A nanobody against a Bacillales 3-ketosteroid-delta-1-dehydrogenase

The target is a 3-ketosteroid-delta-1-dehydrogenase from Bacillales, and the chain used here may be only one domain of it. The binder is a 125-residue nanobody.

Target sequence: MAEERRSIKNYEDTYEMTRSGKIIAKRNGNEKVKKGDPYGFKRVHLYKDGGRNLFNTFELWKETFKDADESEFRGTK

Starting nanobody: QVQLQESGGGLVQAGGSLRLSCAASGRPLSDYSMGWFRQAPGKEREFVAAIDYSGRSTKYVDSVKGRFTISRDNSKNTVYLEMNSLKPEDTAVYYCGASVQLTLRGLGEEWYNYWGQGTQVTVSS

This is the structural model for those sequences.
């Protein structure tokens, strides 16, 4: 079964995060990657009309998956 | 999760100064941008000042520019609001907030994920 995805708060039209911590651009379905690694972002830029913003990836994940155990996050802390 | 506790409020005469502190526990403040908000009775919570995760960039509401200074000391896991030239209209409960946003692009309260319980500042004329 495909991994659960949830929209990122304030980016509901533009980005999803997967339960393991990957970030998906909704426009084209592509995973964001850092040097080929979808889990390599300690900090991640998200883009929205009017520019870009920087987020702590693990904290963004915790806000997106409040019901998940922190051990499920496979990204960079 | 991060827990925030404000302190340093009190009663002060107009023209006076106060320094508010926001001590964090549970998580390092270097993972957040930080903000101060205030709420007077019968009013909505209002943005006062923000500082990015590194401490390099700050923003202020126009009514406090030149009078208030936000700063952070990540080694003490604490954010400060130095308030000078206080006016009666600065009277409010002051809240410290932490945002998972690391920069200061969004400043409204909806961008802040964690809040302290507030500290009262009363400025008498």
């Amino acid at each position: 079964m495909a991994e659960e995805r949830r929209s990122i708060k304030n980016y509901e039209d533009t980005y999803e995060m997967t339960r393991s911590g990957k970030i998906i651009a909704k426009r084209n379905g592509n995973e964001k990657v850092k040097k080929g690694d979808p889990y390599g972002f300690k900090r991640v830029h998200l883009y929205k009309d009017g520019g870009r913003n920087l987020f702590n990836t693990f904290e963004l994940w915790k806000e997106t998956f409040k019901d998940a155990d922190e051990s499920e996050f496979r990204g960079t802390k | 999760q991060v827990q925030l506790q404000e302190s340093g409020g009190g009663l002060v005469q107009a023209g006076g100064s106060l320094r508010l502190s926001c001590a964090a526990s549970g998580r390092p403040l270097s993972d957040y941008s930080m903000g101060w908000f205030r709420q007077a009775p019968g009013k909505e919570r209002e943005f006062v000042a923000a500082i990015d995760y590194s401490g390099r960039s700050t923003k202020y509401v126009d009514s406090v520019k030149g009078r208030f200074t936000i700063s952070r000391d990540n080694s003490k896991n604490t954010v400060y609001l130095e308030m000078n030239s206080l006016k009666p209209e600065d009277t409010a409960v002051y809240y410290c907030g932490a945002s998972v946003q690391l920069t200061l692009r969004g400043l409204g309260e909806e961008w802040y994920n964690y809040w302290g319980q507030g500290t009262q500042v009363t400025v008498s004329s």

Numbering runs sequentially along each chain, with no antibody scheme. The site takes in the target's strand residues R43, K48 and G51 to N56, the turn at D49 and G50, a helix bearing E59, L60, K62 and E63, and a loop from K9 to Y11. Every structure here is a prediction, and every outcome is computed from those structures, not measured. The nanobody meets the site mainly through CDR3, with help from CDR1 and CDR2. Each variant is built on the best design so far, the incumbent, and compared with it.

The first variant pairs L102R with R105K, both in CDR3, and comes out far behind in the prediction. The binder's L102 lies against the target's R43, L54, F55 and N56 and makes a backbone hydrogen bond with L54, while its R105 hydrogen-bonds to the backbone of D49 and rests on G51 and N53. The variant has no reliable placement. Arginine beside the target's R43 plausibly brings repulsion, though the shorter lysine may contribute.

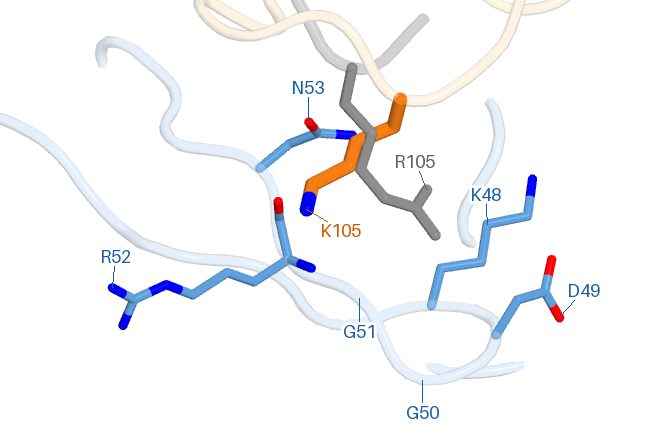
R105K beside target residues K48 to N53, with the old side chain gray, the new one orange and the target's residues blue. The close-ups each come from a single predicted structure, whose polar contacts are dashed; the text goes by what most predictions agree on, which may be fewer bonds.

Combining D31S in CDR1 with L102R is also expected to hurt badly. The binder's D31 touches and hydrogen-bonds to the target's N56, and sits near the like-charged E59. Again the complex cannot be modelled with confidence, and suspicion falls on the mutation both variants share.

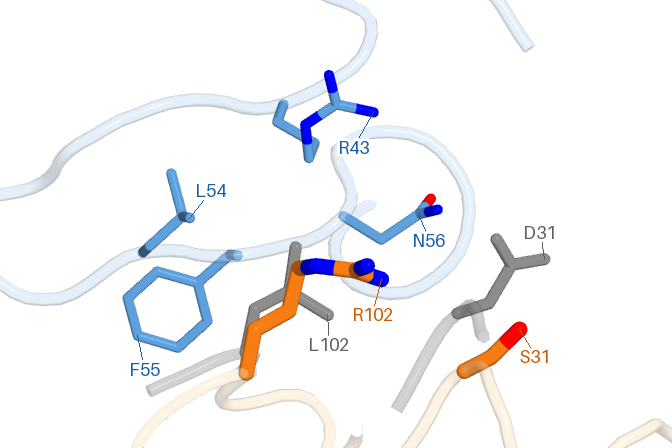
L102R and D31S with the target's R43, L54, F55 and N56.

Y53D, alone in CDR2, comes out behind in the prediction. The tyrosine ring covers the target's R43 and L54. Aspartate might seem a natural partner for arginine, but no dependable pose emerges, which suggests that nonpolar surface is worth more here than an opposite charge.

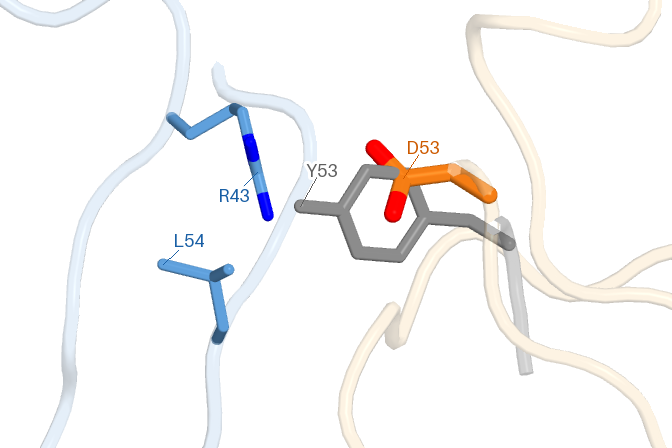
Y53D with the target's R43 and L54.

L102G with R105Q is expected to hurt. Glycine removes the side chain that lies across the target's strand and makes CDR3 more flexible, while glutamine gives up arginine's reach and charge. The binder's position becomes uncertain, and either mutation could be responsible.

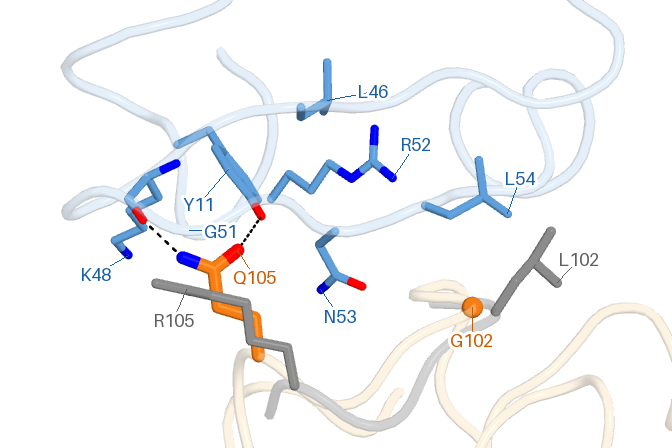
R105Q and L102G near the target's K48 and G51 to L54.

With V100I and L102G, the prediction again puts the variant behind. The binder's V100 sits against the target's F55 and E59 and shares a backbone hydrogen bond with N56. Isoleucine adds a little bulk, but with L102 removed and no trustworthy pose, its own effect cannot be read.

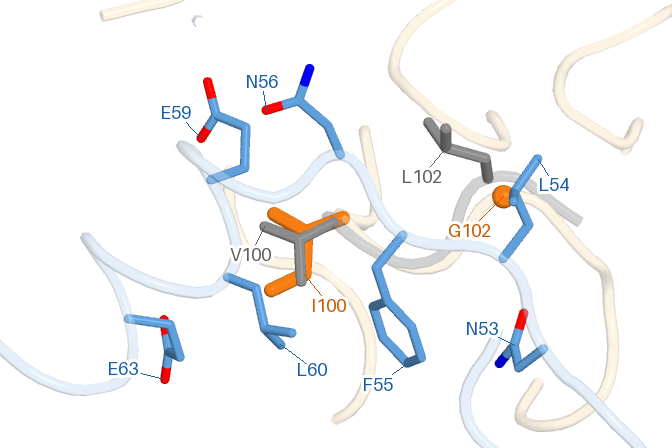
V100I and L102G with the target's N53 to N56, E59, L60 and E63.

Y32F together with L102T falls behind as modelled. Phenylalanine lacks the hydroxyl with which the binder's Y32 can hydrogen-bond to the target's E59, and threonine is shorter and more polar than leucine. Both could cost something, but the placement is too unsure to say which does.

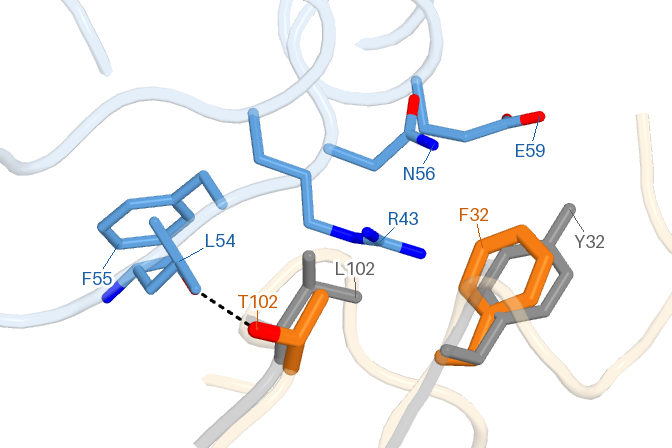
L102T and Y32F with the target's R43, L54 to N56 and E59.

Q101N, in CDR3, comes out level in the prediction. The shorter amide keeps glutamine's hydrogen bond to the target's N53 and its contact with N53 and F55. Nearby, the binder's T103 settles onto N53 and L54, while V100 loses its backbone bond to N56 and W111 leaves F55. The exchanges seem to cancel, and the starting design remains the incumbent.

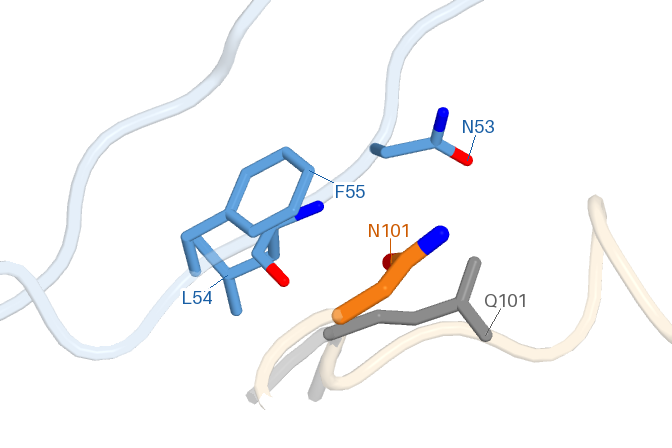
Q101N with the target's N53, L54 and F55.

Y53I with G106Q is likewise expected to make little difference. Isoleucine only grazes the target's R43, and CDR3 position 106 hardly reaches N53 with either residue. The binder's R105 gains a hydrogen bond to the backbone of R52, and its E110 a backbone bond to N10, while D31 lets go of N56. So the ring at 53 can be spared, at least in this pairing.

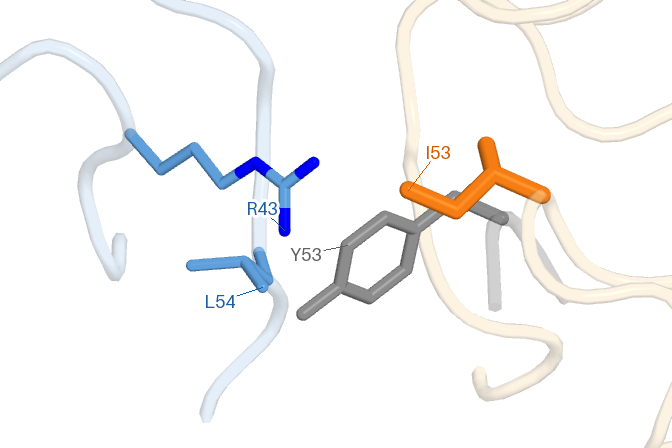
Y53I with the target's R43 and L54.

L102Y plus T103I lands far behind in the prediction. Tyrosine puts a bulky ring where leucine lay, and isoleucine cannot make the side-chain hydrogen bond that threonine can offer the target's N53. No convincing complex forms in the model, so crowding and lost polarity both remain possible causes.

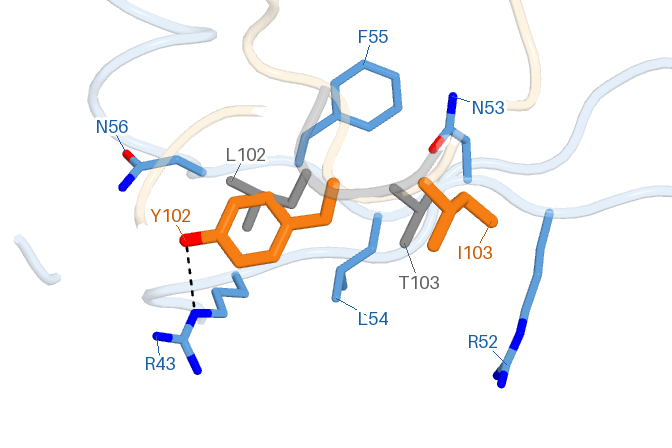
L102Y and T103I with the target's R43 and R52 to N56.

Y53L with V100T is expected to hurt. Leucine replaces the ring lying on the target's R43 and L54, and threonine, though shaped like valine, brings a hydroxyl toward F55. The pose is unresolved. Since another aliphatic residue was tolerated at 53, the added polarity at 100 is the likelier culprit, though that is only an inference.

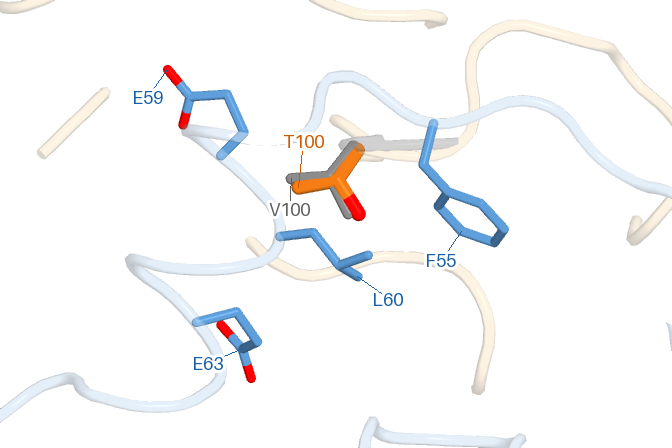
V100T with the target's F55, E59, L60 and E63.

R27Y in CDR1 and Y114F in CDR3 together come out ahead in the prediction. The binder's R27 forms a salt bridge with the target's E59 but also sits near the positive K62. Tyrosine instead lies against K62 and hydrogen-bonds to it and to E70. At 114, a hydrogen bond to E63 gives way to packing against it. The binder's Q101 eases off N53, and W111 off F55. Relief of charge repulsion may explain the gain, but the mutations cannot be separated. Both are carried into the new incumbent.

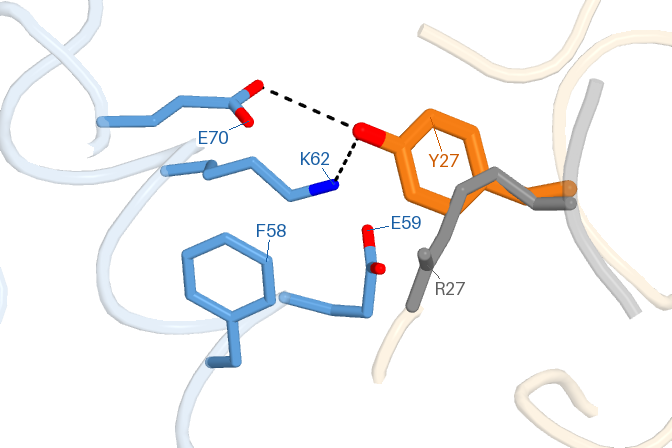
R27Y with the target's F58, E59, K62 and E70.

Adding V100L and Q101N is expected to help greatly. Valine touches the target's F55 and E59, whereas leucine also reaches L60 and E63, filling in between strand and helix, although the backbone bond to N56 goes. The binder's N101 keeps the hydrogen bond to N53 and packs against N53 and F55, T103 closes onto N53 and L54, and W111 meets K48. Y27 loses its hold on K62 and E70. Q101N alone was neutral in the starting design, so leucine probably supplies most of the gain. Both mutations stay.

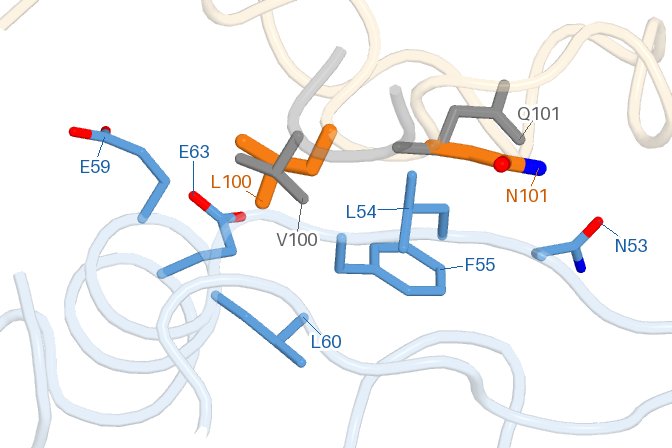
V100L and Q101N with the target's N53 to F55, E59, L60 and E63.

D31L moves the design ahead in the prediction. In the incumbent, the binder's D31 no longer engages the target's N56 and merely holds a negative charge near E59. Leucine removes that charge and packs against the glutamate, whose stem offers nonpolar surface. This variant becomes the incumbent.

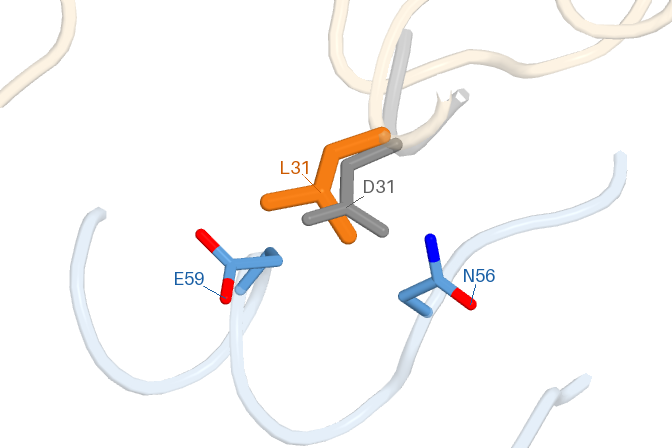
D31L with the target's N56 and E59.

L31G is expected to hurt. Glycine gives up the contact with the target's E59 and only brushes N56. Since glycine is also uncharged, leucine's value seems to lie at least partly in the side chain itself.

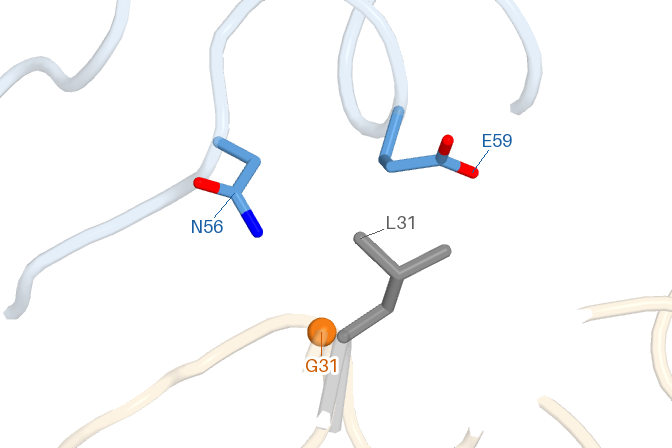
L31G with the target's N56 and E59.

S57D in CDR2 with R105N leaves the prediction essentially unchanged. Position 57 has no lasting contact with the target either way. The incumbent's R105 hydrogen-bonds to the backbone of the target's K48 and rests on G51, and asparagine finds the backbone of R52 instead, while the binder's L100 slips off L60. A neutral polar residue can apparently serve at 105, but neither mutation is kept.

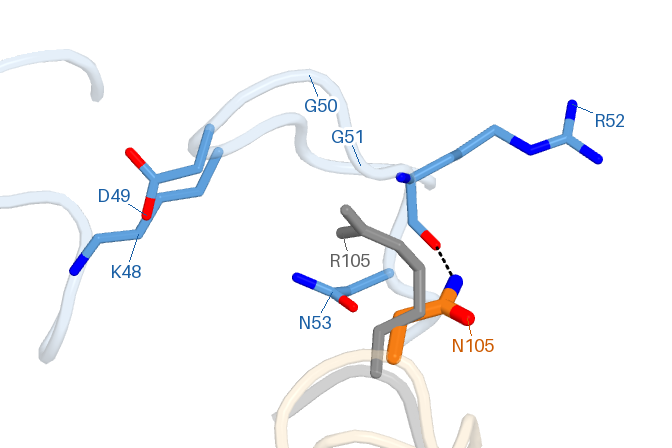
R105N with the target's K48 to N53.

Y32M with L100K comes out far behind in the prediction. Position 32 goes from a glancing contact with the target's E59 to nothing steady. Lysine makes a salt bridge with E59, packs against it and hydrogen-bonds to its backbone, but abandons F55, L60 and E63. The binder's Y27 gains contact with E59 and N113 a hydrogen bond to E63, while L31 loses E59. The new polar contacts probably cannot repay the lost hydrophobic packing, though methionine may share the blame.

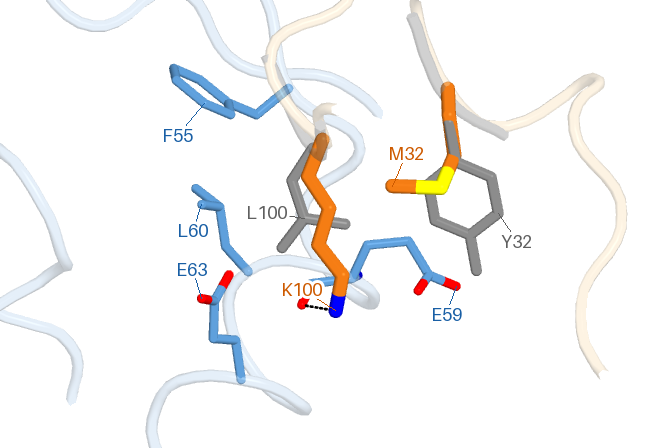
L100K and Y32M with the target's F55, E59, L60 and E63.

Y27F with T103R is expected to hurt. The binder's Y27 by now only skims the target's K62, and phenylalanine has no steady partner. Arginine at 103 still touches L54 but loses threonine's hydrogen bond and packing with N53. That looks like the more important change, and a new bond from the binder's Y32 to E59 does not make up the difference.

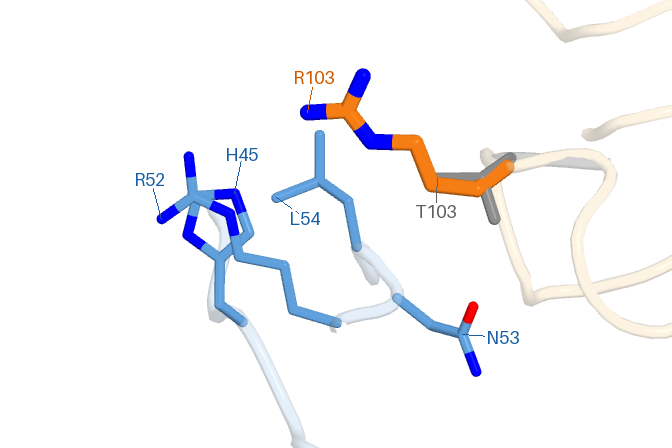
T103R with the target's H45, R52, N53 and L54.

R105L on its own falls behind in the prediction. Leucine keeps neither the hydrogen bond to the backbone of the target's K48 nor the contact with G51, and the binder's L100 loses L60. L100 did the same in the neutral asparagine variant, so the missing hydrogen bond is the more plausible cause.

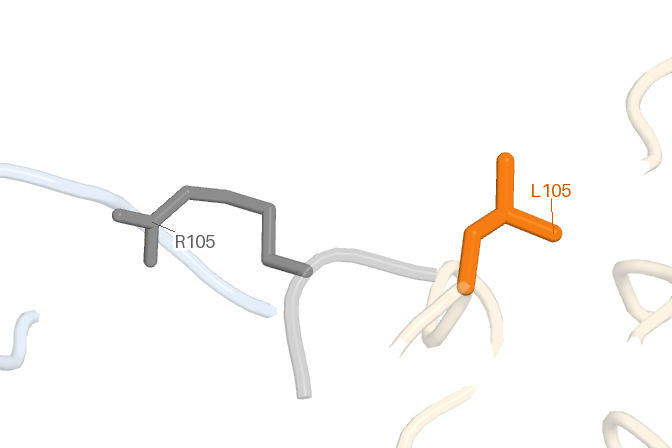
R105L, with the old binder laid onto the new pose and no target residue close enough to be drawn.

L102F with Y112F, both in CDR3, is expected to hurt. Phenylalanine at 102 keeps the backbone bond and packing with the target's L54, but trades F55 for R43 and N56. Position 112 scarcely meets K9 with either ring. The binder's R105 picks up the backbone of D49, while L100 loses both F55 and L60. The larger ring may be nudging CDR3 out of its seat, although Y112F is not ruled out.

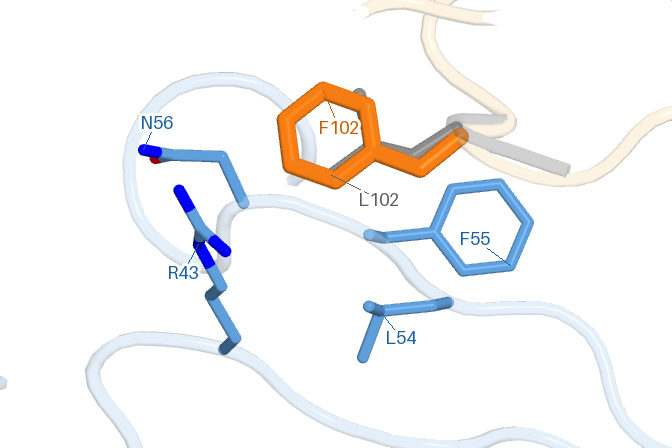
L102F with the target's R43, L54, F55 and N56.

The best design overall carries R27Y, D31L, V100L, Q101N and Y114F. It comes out far ahead of the start in the prediction, with a confidently modelled interface.

Final nanobody: QVQLQESGGGLVQAGGSLRLSCAASGYPLSLYSMGWFRQAPGKEREFVAAIDYSGRSTKYVDSVKGRFTISRDNSKNTVYLEMNSLKPEDTAVYYCGASLNLTLRGLGEEWYNFWGQGTQVTVSS

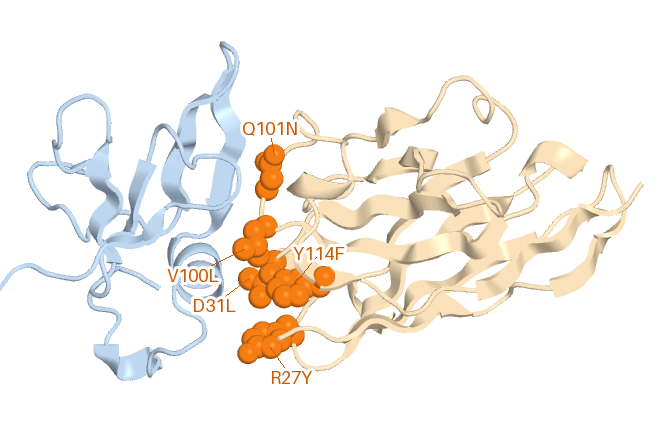
The whole final complex, with the target pale blue, the binder pale orange and the side chains that differ from the start as orange spheres.

The predictions favor a binder whose CDR3 runs along the target's strand at N53 to F55 and reaches into the neighboring helix. Position 100 wants leucine, spanning the target's F55, E59, L60 and E63. Position 102 is best left as leucine, on L54 and F55 with its backbone bond to L54: every variant replacing it comes out behind, though each also carries a second mutation. The target's N53 is served by an amide at 101 and threonine at 103. Position 105 wants a side chain that can hydrogen-bond to the backbone around the target's turn, as arginine and asparagine do in the models.

Around that core, the models favor leucine at 31 against the target's E59 and keep tyrosine at 53 on R43, with the binder's E110 and W111 holding the loop from K9 to Y11. Y27 and F114 arrive as a helpful pair but are not among the final design's main contacts. The things to avoid are aspartate or glycine at 31, aspartate at 53, leucine at 105, and probably polar or charged residues at 100 and 102, even where a salt bridge is on offer.